The starting design is a 78-residue minibinder that lays two helices against a lipocalin-like domain-containing protein from Flavobacterium.

Target sequence: MKKLFMVASMALAIVSLNSCGSDDGGNGGVSSAKLIGKWEHDTEKVTAAGQVLQPEQAYSENEPGCSKDYIQFAENGTFTLGDYWSSDCDLDTTAASWTIDGKDVTVSGTNVDTETFTVVSVSATKLKVKYVEAINGVNFTEEYTFTKAAQ

Starting design: DPRDRRERKRERRLRRIYYLLIELIEQIIENIFILERLMRKVDEEGKRRIRRILSYLRSILPKIKQLKYLLLKRIRSQ

The binder's first helix sets arginines and a lysine against acidic target residues, then continues with nonpolar side chains over the target's Val46, Leu53 and Phe140. Its second helix runs from the target's Ile14 past Gln51 to Ile135. No binder here has been made or tested, so structures and outcomes alike are predictions.

Each trial edits the working design, initially this starting sequence. Edited residues are always the binder's, and the partners they touch are the target's.

Do R16H and R74N enhance affinity, harm it or leave it alone? Arg16 forms a salt bridge with Glu44 and hydrogen bonds with Gln54 and Ser60, while Arg74 pairs with Glu133. The predicted effect is detrimental, and both are dropped. No reliable binding pose emerges, perhaps because shorter, largely neutral side chains cannot sustain those salt bridges.

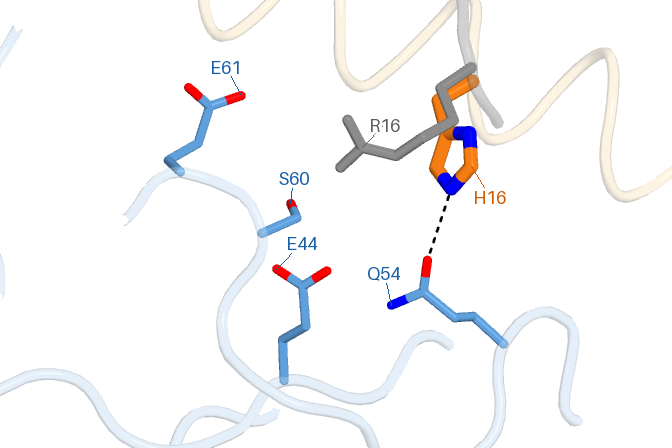
R16H near the target's Glu44, Gln54, Ser60 and Glu61, with the old side chain gray, the new one orange and target residues blue. Each close-up shows one of several predicted models, with close polar atoms joined by dashes; the text goes by what most predictions agree on, which may be fewer bonds.

Would L20M and Y56R weaken or strengthen the grip? Leu20 rests on Leu53, and Tyr56 lies against Ile14 while hydrogen bonding to Gln51. They are predicted to weaken it and are discarded. The binder's placement becomes uncertain. A charge beside nonpolar Ile14 may be unwelcome, though the methionine could also contribute.

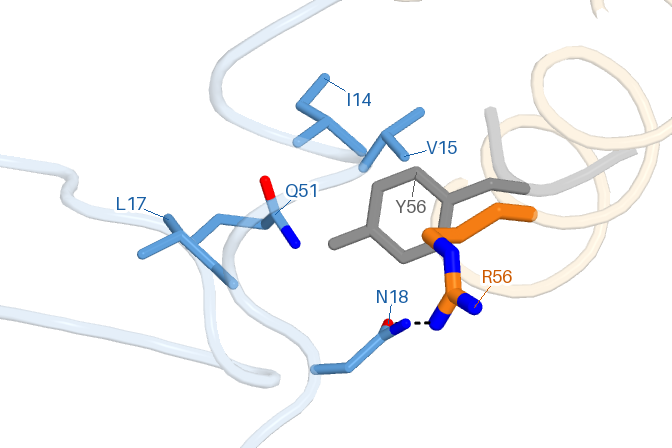
Y56R near the target's Ile14, Leu17 and Gln51.

Should I64V and L70M raise or lower affinity? Ile64 grazes Ala49 and Gln51, and Leu70 touches Ile135 and Asn136. They are expected to do neither and are not kept. Val64 still brushes Ala49 and Met70 holds Ile135, so similar nonpolar side chains seem to do similar work.

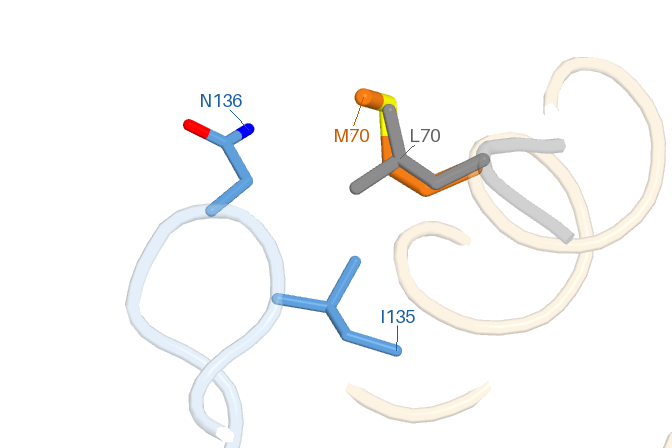
L70M beside the target's Ile135 and Asn136.

How would you classify R5F with L21E? Arg5 lies on Trp85 and forms a salt bridge with Asp92, while Leu21 meets Leu53. The pair is strongly detrimental to predicted binding and is rejected. No trustworthy pose remains. Removing a charge from an acidic patch and adding one against a leucine are both plausible causes.

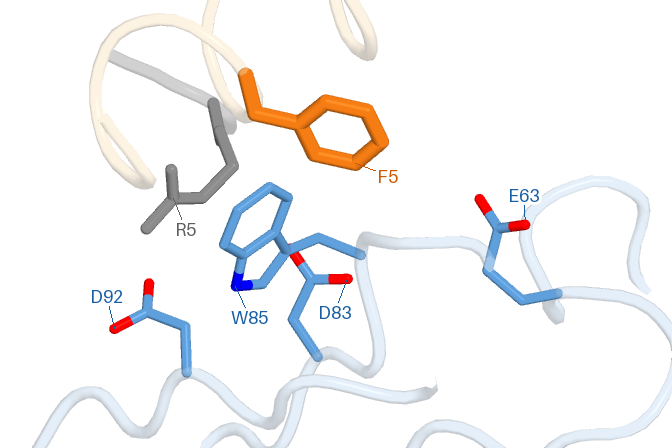
R5F near the target's Asp83, Trp85 and Asp92.

What do R3S and R16H do to the grip? Arg3 binds Asp113 and the backbone of Thr110, and Arg16 engages Glu44, Gln54 and Ser60. The modelled grip weakens, so neither stays. Again the binder has no dependable placement. R16H is common to this trial and the first, which casts suspicion on it without isolating it.

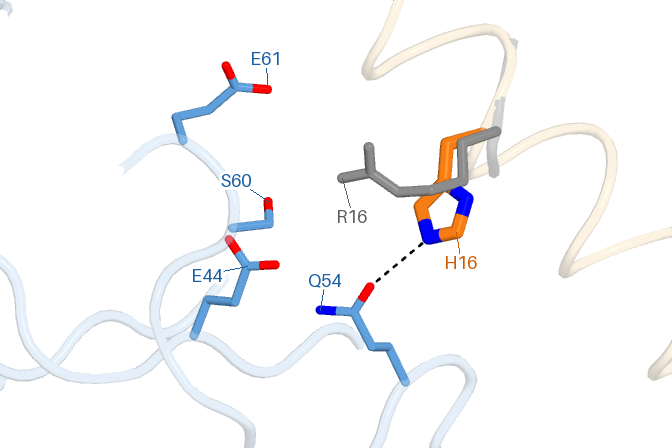
R16H among the target's Glu44, Gln54, Ser60 and Glu61.

Are R13H and I64F likely to increase or reduce affinity? Arg13 forms a salt bridge with Glu142, and Ile64 only skims Ala49 and Gln51. A large increase is predicted, and both enter the working design. His13 hydrogen bonds to Glu142, the binder's Arg10 takes up a salt bridge there, and Phe64 settles against Ala48, Ala49 and Gln51. The larger side chain may fill spare room, although the edits share the credit and some contact with Leu53 is lost.

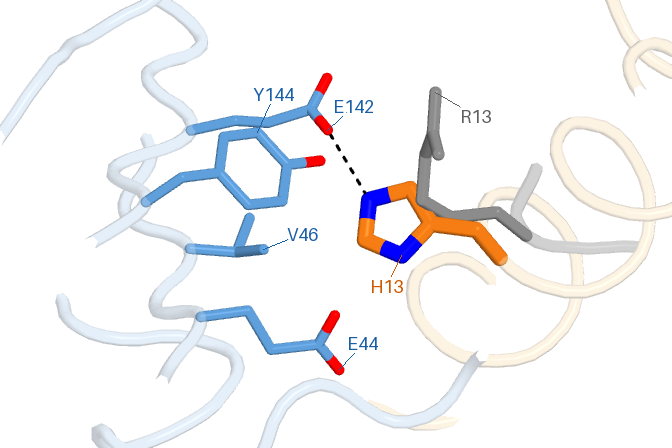
R13H near the target's Glu44, Val46, Glu142 and Tyr144.

Is the combination of R12V and L67S helpful, neutral or harmful? Arg12 pairs with Glu61, and Leu67 sits against Val138 and Phe140. It is computed to be harmful and is set aside. Val12 finds no lasting partner, while Ser67 touches Ile135 and Phe140 and hydrogen bonds to the Ile135 backbone. That bond probably cannot repay a lost salt bridge and reduced nonpolar bulk.

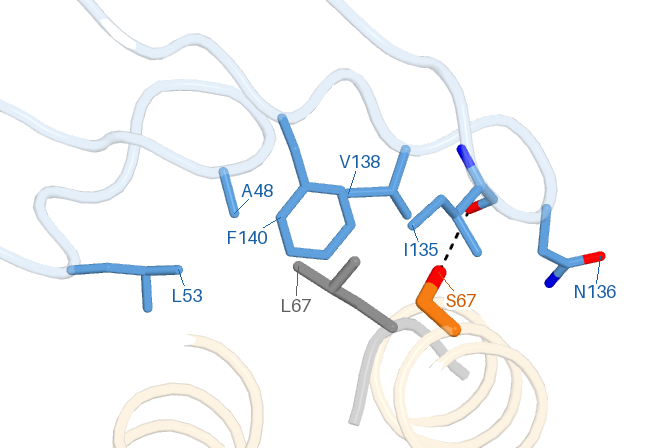
L67S near the target's Ile135, Val138 and Phe140.

Will I60L and L71F loosen or tighten the hold? Ile60 leans on Gln51, and Leu71 has no consistent partner. The predicted hold tightens, and both are carried forward. Leu60 stays on Gln51, while Phe71 reaches Phe140. The new aromatic contact is a plausible reason, but contacts also shift along the first helix, where Arg3 loses its salt bridge to Asp113.

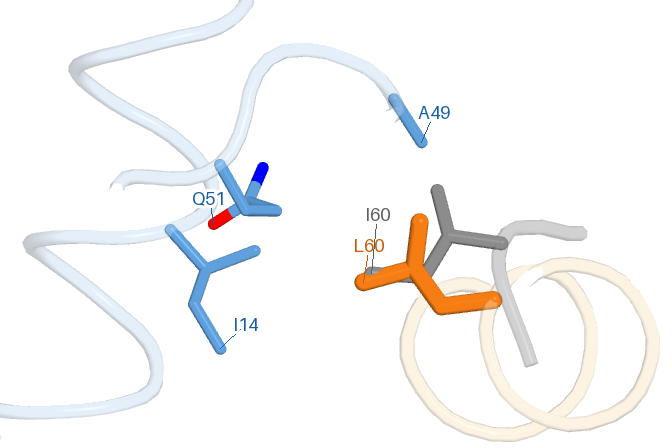
I60L near the target's Ile14, Ala49 and Gln51.

Would you expect affinity to rise or fall with P2K and L70V? Pro2 touches Asp92, and Leu70 rests on Ile135. It is expected to rise, and both join the working design. Lys2 keeps the Asp92 contact and adds a hydrogen bond to the backbone of Thr93, while Val70 stays on Ile135. A flexible, positive side chain may suit this acidic neighborhood, though neither edit is tried alone.

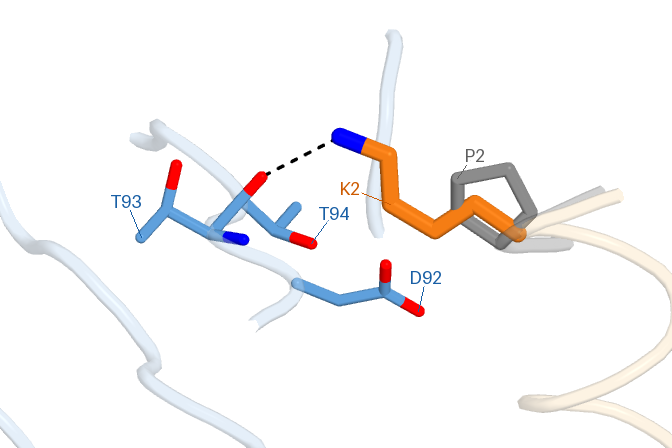
P2K beside the target's Asp92, Thr93 and Thr94.

What kind of effect do E23D and F71T have? Glu23 makes no regular contact, and Phe71 lies against Phe140. The modelled effect is detrimental, so both are left behind. Neither new residue keeps in touch with the target. Losing the aromatic contact is the likelier cause, consistent with the earlier trial that introduced Phe71.

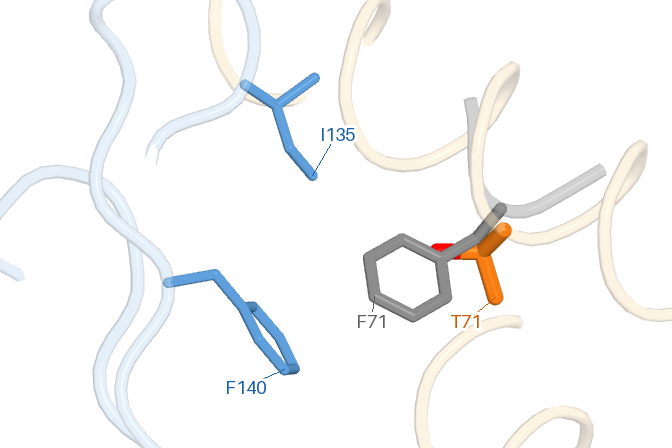
F71T near the target's Ile135 and Phe140.

Is the grip firmer or looser with I28V and I53Q? Ile28 brushes Met10, and Ile53 sits on Ile14. The predicted grip is essentially unchanged, and the working design stands. Both contacts fade, suggesting that these two residues contribute little against the target's N-terminal helix.

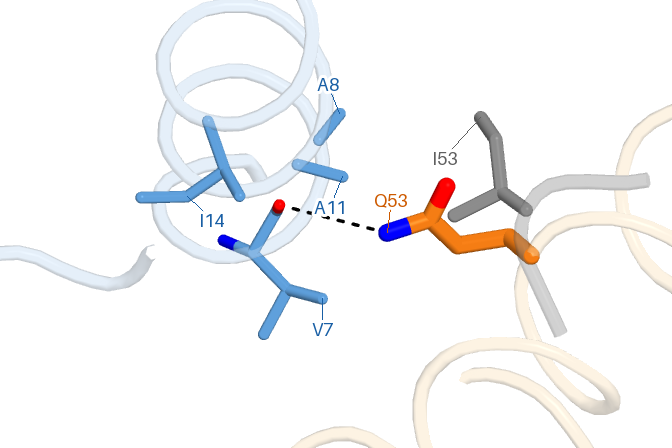
I53Q near the target's Val7, Ala11 and Ile14.

Are Y56F and F64M affinity-enhancing or affinity-reducing? Tyr56 touches Ile14 and Leu17 and hydrogen bonds to Gln51, while Phe64 covers Ala48, Ala49 and Gln51. They are expected to be neither and are not adopted. Phe56 touches the same partners without the hydrogen bond, and Met64 retains Ala48 and Gln51. Position 64 may need nonpolar reach more than a ring.

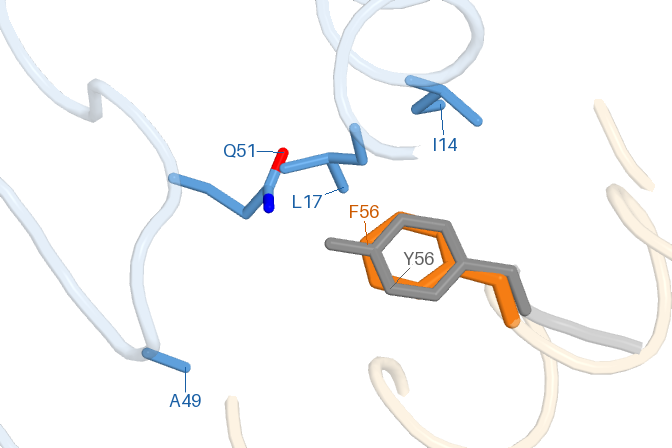
Y56F with the target's Ile14, Leu17, Ala49 and Gln51.

Do R49E and Y56F count as favorable, neutral or unfavorable? Arg49 has no stable partner, and Tyr56 spans Ile14, Leu17 and Gln51. They are neutral in the prediction, and neither is retained. Phe56 meets Ile14 and Gln51. Glu49 also lacks a partner, which probably explains why reversing the charge matters little.

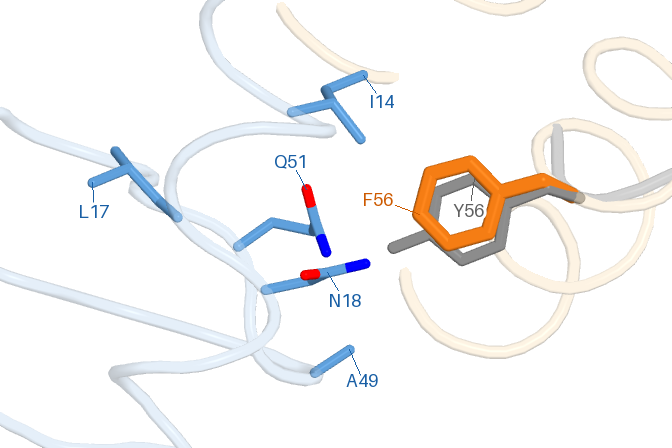
Y56F near the target's Ile14, Leu17, Asn18 and Gln51.

Might R6Q and G46D strengthen or weaken the hold? Arg6 hydrogen bonds to Thr94 and the backbone of Asn111, while Gly46 has no steady partner. The computed hold is about the same, so the working design remains. Gln6 keeps only the Thr94 bond, and Asp46 gains no partner. Arg6 had no salt bridge to lose, which may be why a neutral donor suffices.

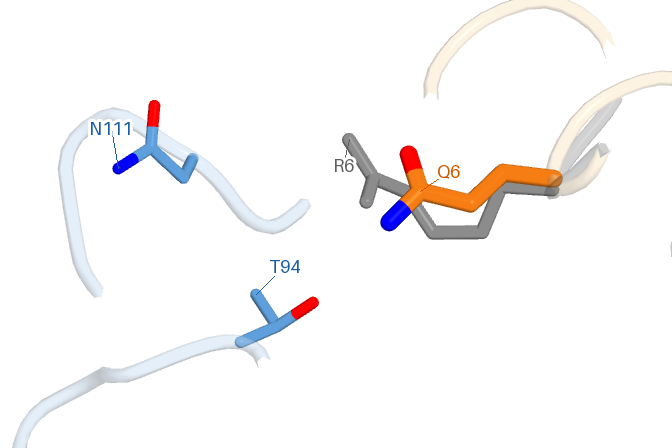
R6Q beside the target's Thr94 and Asn111.

Should affinity go up or down when G46D accompanies Y56F? Gly46 is free of lasting contacts, and Tyr56 meets Ile14, Leu17 and Gln51. It is expected to stay level, and the pair is passed over. Asp46 remains unengaged and Phe56 keeps only Ile14, again suggesting that the tyrosine's hydroxyl is dispensable.

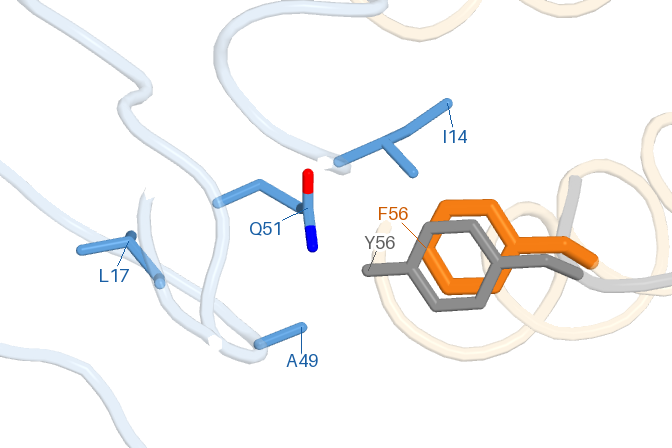
Y56F alongside the target's Ile14, Leu17, Ala49 and Gln51.

Are N31K and Y56F beneficial, neutral or detrimental? Asn31 rests on Met10, and Tyr56 touches Ile14 and Leu17 while bonding to Gln51. The predicted effect is neutral, and neither is kept. Lys31 still meets Met10, while Phe56 holds only Gln51. The ring's partners vary between trials without changing the outcome, so its exact seating seems unimportant.

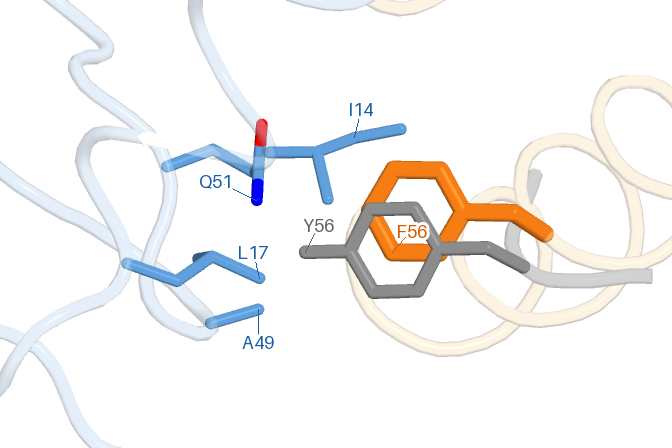
Y56F amid the target's Ile14, Leu17, Ala49 and Gln51.

Do N31A and Q66S tighten or loosen the grip? Asn31 contacts Met10, and Gln66 lies against Asn136. The modelled grip hardly changes, and the working design stays. Ala31 just grazes Val7 and Met10, while Ser66 hydrogen bonds to Asn136. Both positions appear tolerant, though a small loss and gain could be cancelling.

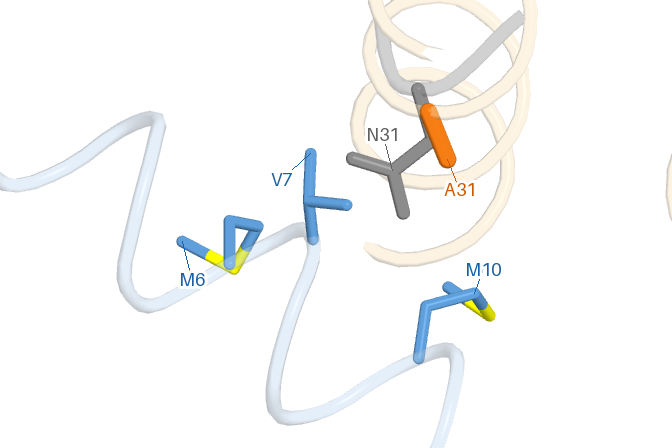
N31A near the target's Met6, Val7 and Met10.

The best design overall carries P2K, R13H, I60L, I64F, L70V and L71F. It is predicted to bind far better than the start, with a confidently modelled interface.

Final design: DKRDRRERKRERHLRRIYYLLIELIEQIIENIFILERLMRKVDEEGKRRIRRILSYLRSLLPKFKQLKYVFLKRIRSQ

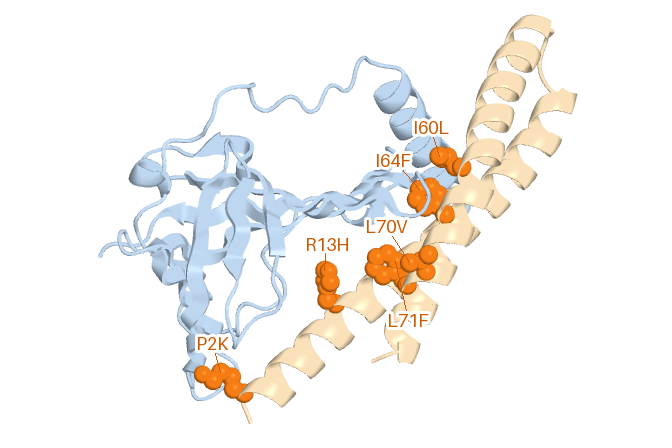
The final complex, with the target pale blue, the binder pale orange and side chains that differ from the start as orange spheres.

For this target, the predictions favor positive side chains along the binder's first helix: Lys2 and Arg5 by the target's Asp92, Lys9 by Asp69 and Asp83, Arg12 by Glu61 and Arg16 by Glu44. Neutral hydrogen-bonding residues can serve at positions 6 and 13.

They also favor nonpolar binder residues at 17, 20, 21 and 24 over the target's Val46, Leu53 and Phe140. The second helix does well with an aromatic ring at 56, phenylalanine or methionine at 64, nonpolar residues at 60, 67 and 70, and phenylalanine at 71 against Phe140, with Arg74 pairing with Glu133. Since edits came in pairs, individual preferences are inferences. The predictions argue against removing the arginines at 5, 12, 16 and 74, placing charge at 21 or 56, and putting small polar residues at 67 or 71.